# Antibody substitutions against a 2'-5' RNA ligase

The target, a 2'-5' RNA ligase from Clostridiaceae: MKYYLVALFDKDSYSFVESIQKNICKKYKLYRKLPVLHITLEVIDDPDIDKLDKIVSDVMKPYKRFRVELNGVICFDPPYKSVNLKVENKGYITRLVRHINENLKIHHFKVREDINNWDLHVSLASTNYAIRKWSTDEYRIACENTRNANPKKVARIDRLELWKPINNKKTMTVKSFSLKEY

The starting antibody Fv: VH: QVQLVQSGAEVKKPGSSVKVSCKASGGDSYNLQIGWVRQAPGQGLEWVGSVNINNGKTNYARKFQGRVTITADKSSNIAYMELTSLRFEDTAVYYCARVGRGAGGHGLGAPTPVPYVWGQGTTVTVSS VL: QSALTQPPSASGSPGQSVTISCTGTYNDFGDDFTVSWYQQHAGKVPKLMIFENNQRLSGVPDRFSGSKSGNTASLTVSGLQAEDEADYYCSSFEWTSSENVFGGGTKLTVL

The predicted pose of the binder on its target:
């Protein structure tokens, strides 16, 4: 089973991204309940959860709440058809992703082998967990409209969570890692 | 519309080289990946390798390692596949394909590459 | 000698259902064995029908369905029609080598 280590936004930053998500997802009726907005930092295959918790907690000790730059749109082509906000690969988030990946590899966790091909992003709309499979034309229009709006925000991350591969807000979170203020 | 147009048929002698081109047009150019698949007469599909046109990153199937070179020209959206030290069994139709990918992460699945739009094919015949 | 094993042939009469299997190993594909299915008519280019085990592309008839159990994926063609006569290939990503692989193909004959 794959588990997902994600970064989550503070309230104000979440509201900004959610407004964009709602605009797309409501227009095309993709979801009954909107998925939780997040940045995926790492994917871990069949981990020892207690050992993972300790390593991530230790890596995070010197990290406080930090900023990320949301800058424009990444669209992934058919068959996947997803529209995403681009997260700039710089600053604290880049160091944190690298440190987590390196520390998990040293402890023999099965993690991403090619983090350089991993685009940091926030998913706004996709076919996964959707109640409706949008057409290629709908995807292209949504991608173009979102790209033309050219969304930009300095957003704030206030915690990490470890998620199961399910879309259920009540049961998907396995562990939570709060970041200290300043 | 996404389209892939390949170079024309080639007749080559054993021991020589062939270079096939694939021009991509239409669609979103972000993370444009071109894969190469061959099919010998009466045989199945066989993966050769791939290139990301935007960053030049390649992947080669183990069977072709050392004999294949896949390159890209970002300014023209053309990918090239060169196969060296040609043998009679290299006689095949060589397809290029635009490879779709997931971003990976929660709700996006694994980053599993999927060829989804195919070029018309280039027949390469190796004969003496 | 593909890492994905398909039967070399399958057949059925019009209106029947036919299932084509595609088997990989945990060592080559891991826990998330994920298969795409391609249809190829004689003399034509391959066409993607199904991806992510069971996701039909727009325009693919719903009589084509995909499923997976463990390391075996299946393509089922129900209500078999004459135009379904073609070669069918499964494909997956082999994580140990970071390469795509195709099954050997299954020739589907409509009797």
């Amino acid at each position: 089973m794959k588990y997902y280590l994600v970064a989550l936004f503070d309230k104000d930053s979440y509201s900004f991204v959610e407004s964009i998500q709602k605009n797309i997802c409501k227009k095309y009726k993709l979801y009954r309940k909107l998925p939780v907005l997040h940045i995926t930092l790492e994917v871990i295959d069949d981990p020892d959860i207690d050992k993972l918790d300790k390593i991530v907690s230790d890596v995070m000790k010197p990290y406080k709440r930090f900023r990320v730059e949301l800058n424009g749109v990444i669209c992934f082509d058919p068959p996947y058809k997803s529209v995403n906000l681009k997260v700039e690969n710089k600053g604290y988030i880049t160091r944190l992703v690298r440190h987590i990946n390196e520390n998990l590899k040293i402890h023999h966790f099965k993690v991403r082998e090619d983090i350089n091909n991993w685009d940091l992003h926030v998913s706004l709309a996709s076919t996964n967990y959707a109640i409706r499979k949008w057409s290629t034309d709908e995807y292209r229009i949504a991608c173009e409209n979102t790209r033309n709006a050219n969304p930009k925000k300095v957003a704030r991350i206030d915690r990490l969570e470890l998620w199961k591969p399910i879309n259920n807000k009540k049961t998907m979170t396995v562990k939570s890692f709060s970041l200290k203020e300043y | 519309q996404v389209q892939l147009v390949q170079s024309g048929a080639e007749v080559k002698k054993p021991g020589s080289s062939v270079k096939v081109s694939c021009k991509a047009s239409g669609g979103d150019s972000y993370n444009l990946q071109i894969g190469w698949v061959r099919q010998a007469p009466g045989q199945g599909l066989e993966w050769v390798g791939s290139v990301n046109i935007n960053n030049g990153k390649t992947n080669y199937a183990r069977k072709f390692q050392g004999r294949v070179t896949i390159t890209a020209d970002k300014s023209s959206n053309i990918a090239y596949m060169e196969l060296t030290s040609l043998r009679f069994e290299d006689t095949a139709v060589y397809y290029c394909a635009r490879v779709g990918r997931g971003a990976g992460g929660h709700g996006l699945g694994a980053p599993t590459p999927v060829p989804y739009v195919w070029g018309q094919g280039t027949t390469v015949t190796v004969s003496s | 000698q593909s890492a994905l094993t398909q039967p070399p042939s399958a057949s059925g009469s019009p209106g029947q259902s036919v299932t084509i299997s595609c088997t990989g190993t945990y060592n080559d594909f891991g826990d998330d064995f994920t298969v795409s299915w391609y249809q190829q008519h004689a003399g034509k280019v391959p066409k993607l029908m199904i991806f992510e085990n069971n996701q039909r592309l727009s325009g693919v008839p719903d009589r084509f369905s995909g499923s997976k159990s463990g390391n075996t994926a299946s393509l089922t063609v129900s209500g078999l029609q004459a135009e379904d006569e073609a070669d069918y290939y499964c494909s997956s990503f082999e994580w140990t080598s970071s390469e795509n692989v195709f099954g050997g193909g299954t020739k589907l004959t409509v009797l």

Antibody residues carry HC (heavy chain) or LC (light chain), and unprefixed residues are the target's. Numbering is sequential along each chain. Every structure and binding outcome here comes from computation, not experiment.

The site includes a loop bearing D77, P78, P79 and Y80, strand residues such as K2, Y4, V43 and F76, and a helix bearing R147. Each mutant is compared with the parent sequence, the best design so far.

## HC H106G and LC D31S/F33D

What if a histidine goes and an acid moves? HC H106 packs against Y4, H38 and W163, LC D31 sits near the like-charged D45 and D46, and LC F33 has no stable partner.

The mutant is predicted to bind more tightly and becomes the parent sequence. The antibody shifts, HC L108 takes over W163, and LC D33 forms a salt bridge with K2. Trading repulsion for attraction may help.

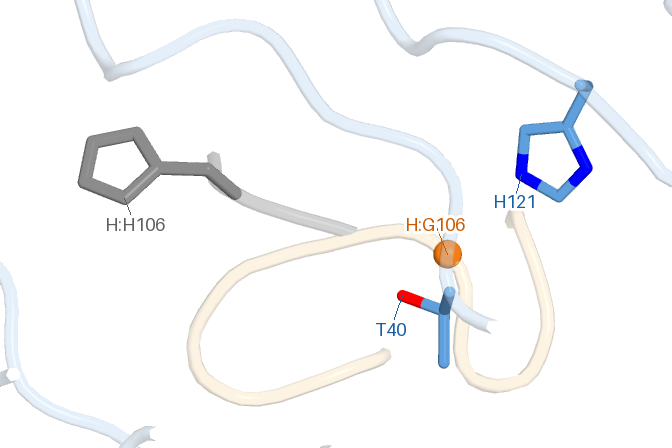
HC H106G near T40 and H121, with the old binder overlaid on the new pose (old side chain gray, new orange, target blue). Throughout, dashed lines are the polar contacts of just the one model drawn; only those that persist from model to model count as bonds in the text.

## HC Y30I/V114A and LC F51L

How do smaller hydrophobic side chains fare? HC Y30 rests on I74, while HC V114 and LC F51 both cover P79 and Y80.

Binding is predicted to be weaker. LC L51 keeps both partners, but HC I30 has none, and HC A114 offers only a backbone hydrogen bond to Y80. Lost packing is the likely cost.

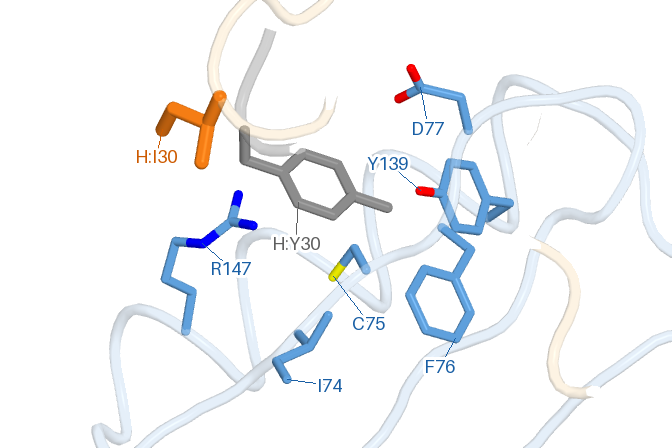
HC Y30I near I74, F76 and R147.

## HC R101S/G105P and LC W95F

What happens when a charge goes, a loop stiffens and a ring shrinks? HC R101 pairs with D119, HC G105 grazes Y4, and LC W95 lies against K2.

The result is a large predicted gain, and all three substitutions carry forward. LC F95 contacts K2, V43, D45 and V111, suggesting that the smaller ring fits better. HC S101 meets F76, and HC R62 gains a salt bridge with E113, so the credit may be shared.

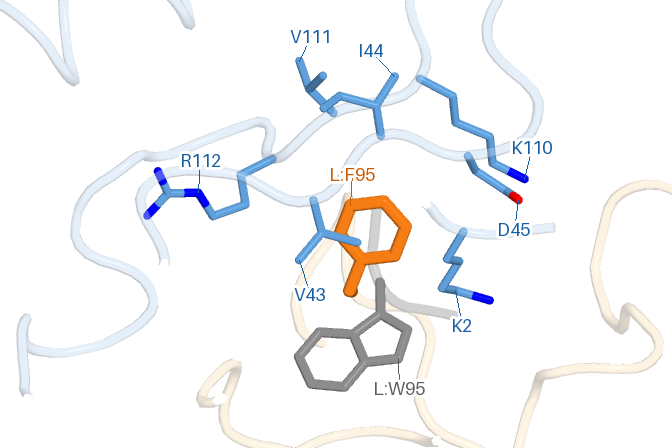
LC W95F among K2, V43, D45 and V111.

## HC N31S/G109A/P111Y

Can tyrosine stand in for proline alongside two small changes? HC P111 packs on W118 and H121, HC N31 meets I74 and F76, and HC G109 skims H38, T40 and H121.

This mutant is predicted to bind worse. HC A109 makes a backbone hydrogen bond to T40, but HC S31 loses I74 and HC Y111 hardly reaches W118. Proline's compact ring may fit better.

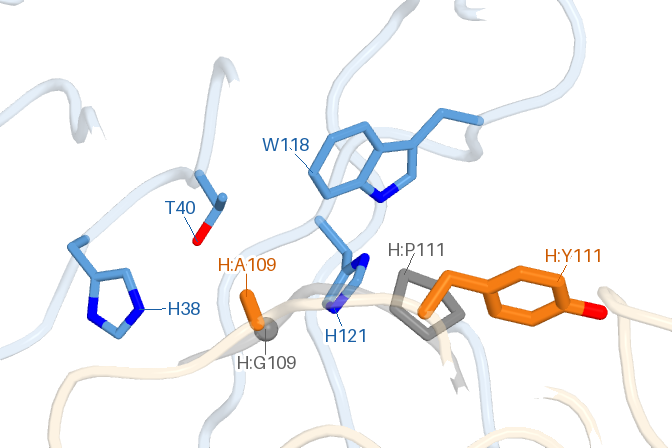
HC P111Y/G109A near T40, W118 and H121.

## HC G107L and LC F51Y/F95L

What do two leucines and a hydroxyl bring? HC G107 brushes H38 and N128, LC F51 covers P79 and Y80, and LC F95 sits among K2, V43, D45 and V111.

A large predicted loss follows, although HC L107 reaches M172 and LC Y51 adds a hydrogen bond to the P79 backbone. LC L95 loses K2 and D45, and the salt bridge from LC D32 to K2 disappears. The flat ring may organize this patch.

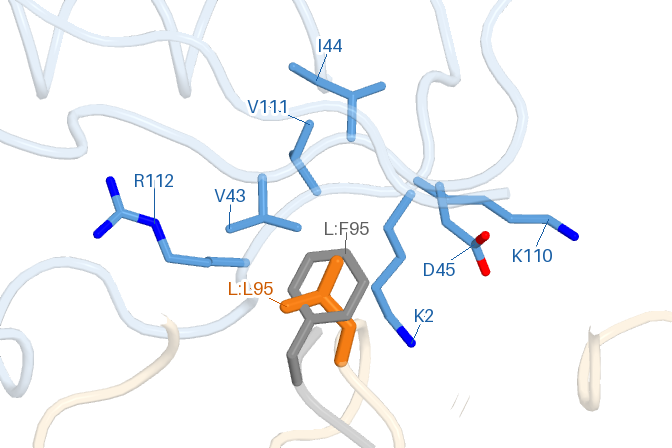
LC F95L near K2, V43 and V111.

## HC A110F/Y116D and LC D33Y

What if aromatic rings are redistributed? HC A110 touches W118, HC Y116 lies along D77, P78 and P79, and LC D33 pairs with K2.

Predicted binding is about unchanged, so the parent sequence stays. HC F110 adds E42, V43 and R112, while HC D116 keeps only P79 and LC Y33 lacks the salt bridge. These effects may cancel.

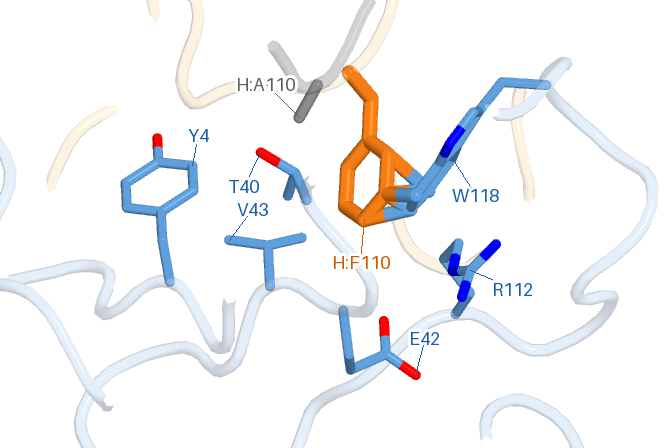
HC A110F near V43, R112 and W118.

## HC D28L/Y116K and LC F51V

How does removing an acid and two rings play out? HC D28 pairs with R147, while HC Y116 and LC F51 together cover D77 through Y80.

The mutant is predicted to bind more weakly. HC L28 finds no partner, HC K116 just hydrogen-bonds to the P78 backbone, and LC V51 loses Y80. Uncovering the target's loop probably contributes.

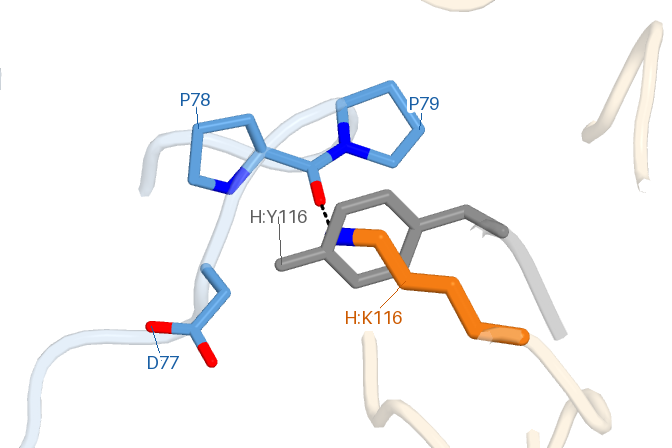
HC Y116K beside D77, P78 and P79.

## HC G104Q and LC D32F/E94Q

What comes of replacing two acids and a glycine? LC D32 touches M1 and holds K2 by a salt bridge and a backbone hydrogen bond. HC G104 grazes N128, and LC E94 has no lasting contact.

This is a predicted loss. In a shifted pose, HC Q104 hydrogen-bonds to T40 and H121, but LC F32 only brushes K2. Losing that charge pair may outweigh the additions.

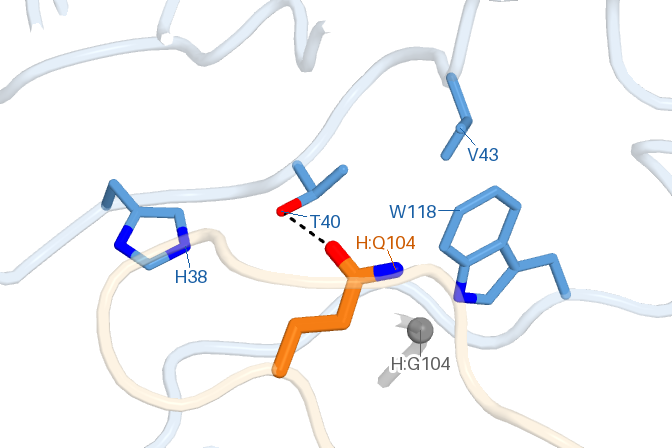
HC G104Q near T40 and W118, with the old binder overlaid on the new pose.

## HC N31V and LC F95R/S98I

Does arginine suit a spot beside D45 when two polar residues also turn hydrophobic? LC F95 occupies the V43 and V111 patch, HC N31 touches I74 and F76, and LC S98 hydrogen-bonds to N117.

Binding is predicted to be much worse. LC I98 reaches E113 and D114, but HC V31 loses contact and LC R95 merely skims D45 and E113. Its charge seems a poor replacement for nonpolar packing.

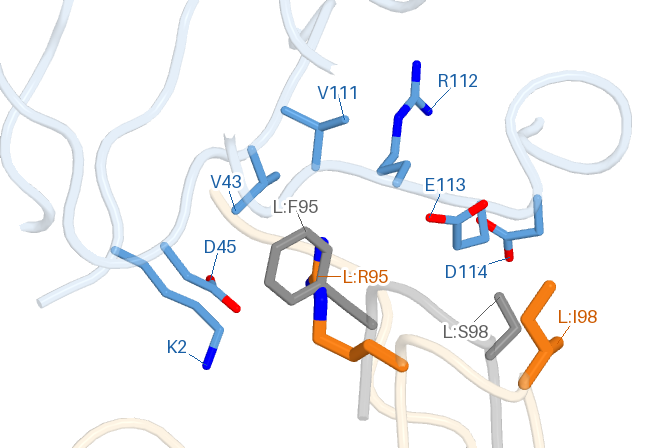
LC F95R/S98I near V43, D45, E113 and D114.

## HC P111Y/V114W and LC F51G

Can bulk move from the light chain to the heavy? LC F51 covers P79 and Y80, HC V114 touches Y80, and HC P111 meets W118 and H121.

The mutant is predicted to bind far more weakly, and the pose shifts. HC W114 spans P78 through Y80, but LC G51 and HC Y111 retain only glancing contacts. Tryptophan apparently cannot make up the difference.

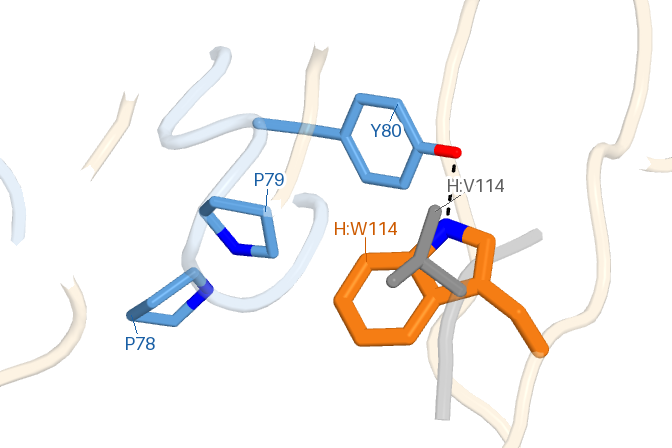
HC V114W beside P78, P79 and Y80.

## HC G100Y/Y116K and LC D32E

What about a longer acid and two changes by the target's proline loop? HC G100 skims D77 through Y80, HC Y116 packs there, and LC D32 grips K2.

The predicted loss is large. HC Y100 meets D77, but HC K116 scarcely contacts P78. LC E32 touches K2 and P165 without the salt bridge, suggesting that length matters as well as charge.

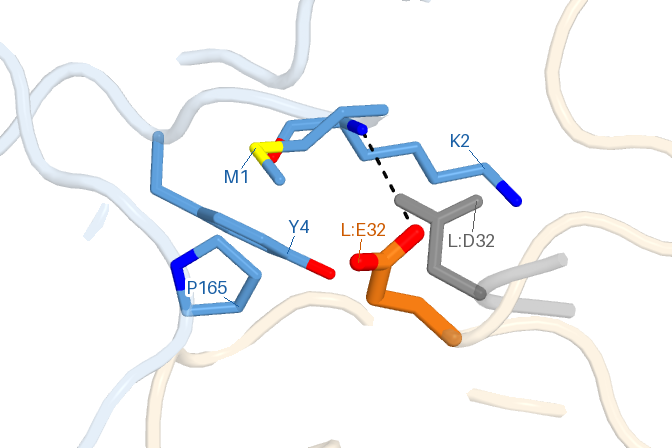
LC D32E near M1, K2 and P165.

## HC N55D/G109S and LC F95N

How do more polar side chains perform? HC N55 grazes D119, HC G109 lightly touches H38, T40 and H121, and LC F95 fills the V43 patch.

This mutant is predicted to bind much more weakly, despite new hydrogen bonds from HC S109 and LC N95. HC D55 puts a like charge beside D119, and LC D32 loses its K2 salt bridge. Repulsion and the cost of burying polar groups are plausible causes.

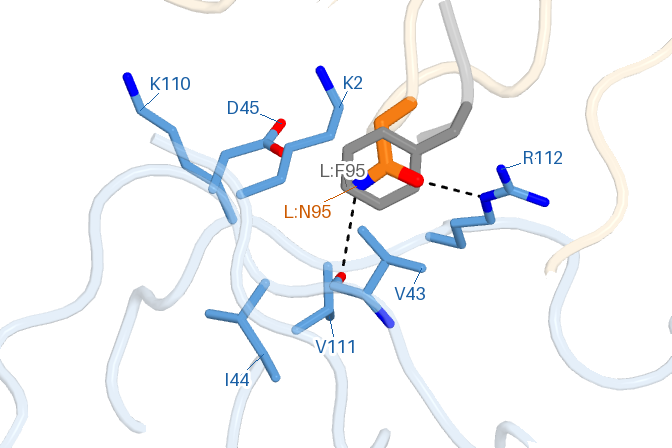
LC F95N near K2, V43 and R112.

## HC R98Y/A110R and LC Y26G

What if one arginine leaves and another arrives? HC R98 pairs with D77, HC A110 touches W118, and LC Y26 has no steady partner.

Weaker binding is predicted. HC R110 still packs on W118, and LC G26 remains out of contact. HC Y98 offers D77 only a hydrogen bond, probably worth less than the salt bridge.

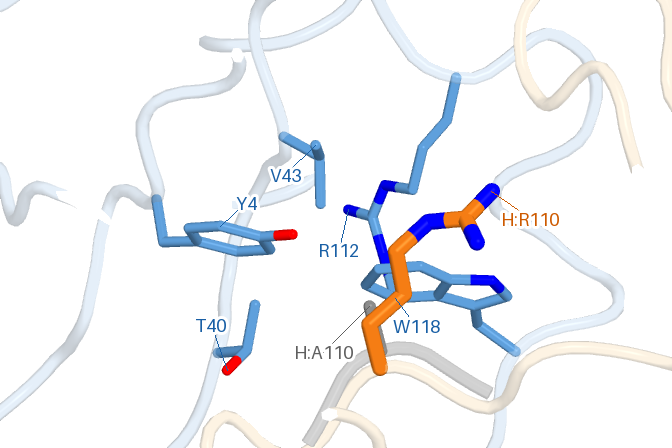
HC A110R near R112 and W118.

## HC D28F/A103V/P113S

How does a ring compare with a charge pair? HC D28 forms a salt bridge with R147, while HC A103 and HC P113 have no stable partners.

The mutant is predicted to bind better and becomes the parent sequence. HC F28 packs along Y139, R140 and C143, HC V103 touches N128 and hydrogen-bonds to it through the backbone, and HC S113 stays free. Either new patch could explain the predicted gain.

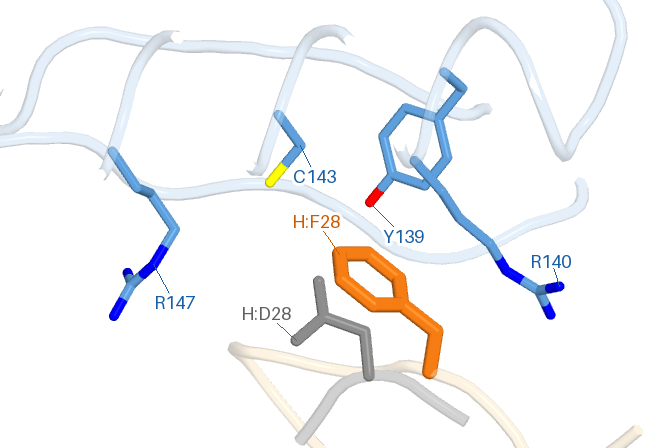
HC D28F near Y139, R140, C143 and R147.

## HC F28D/S101Y/G106F

What if the aspartate returns with rings elsewhere? HC F28 lies on the Y139 helix, HC S101 touches F76, and HC G106 grazes Y129.

Predicted binding holds level, and the parent sequence stays. HC Y101 adds W118 and HC F106 packs on Y129 and P165, perhaps offsetting the lost helix contact. HC D28 does not regain R147.

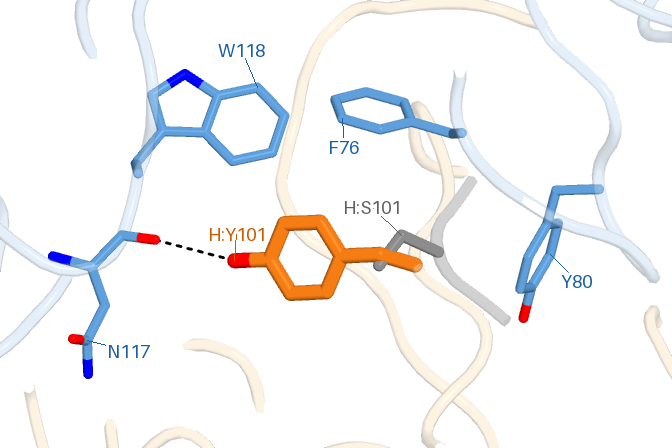
HC S101Y near F76 and W118.

## What this target wants

The best design carries HC D28F/R101S/A103V/G105P/H106G/P113S and LC D31S/F33D/W95F, and is predicted to bind far more tightly than the start: VH: QVQLVQSGAEVKKPGSSVKVSCKASGGFSYNLQIGWVRQAPGQGLEWVGSVNINNGKTNYARKFQGRVTITADKSSNIAYMELTSLRFEDTAVYYCARVGSGVGPGGLGAPTSVPYVWGQGTTVTVSS VL: QSALTQPPSASGSPGQSVTISCTGTYNDFGSDDTVSWYQQHAGKVPKLMIFENNQRLSGVPDRFSGSKSGNTASLTVSGLQAEDEADYYCSSFEFTSSENVFGGGTKLTVL

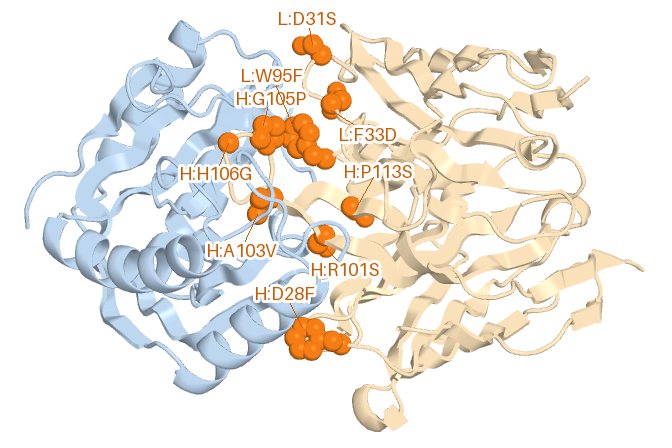
The final complex, with the target pale blue, the binder pale orange and changed side chains as orange spheres.

Because substitutions come in groups, individual preferences remain inferences. The predictions favor phenylalanine at LC 95 against V43 and V111, a short acid at LC 32 for K2, and arginine at HC 98 for D77. They also favor nonpolar cover for P78 through Y80, supplied by LC F51, HC V114 and HC Y116. HC L108 against W163, compact HC P111 against W118, and HC F28 on the helix extend the packing.

The predictions disfavor uncovering the proline loop, lysine at HC 116, tyrosine at HC 111, and probably acids beside D45 or D119. Extra hydrogen bonds do not appear to repay lost packing or a broken salt bridge from LC D32 to K2.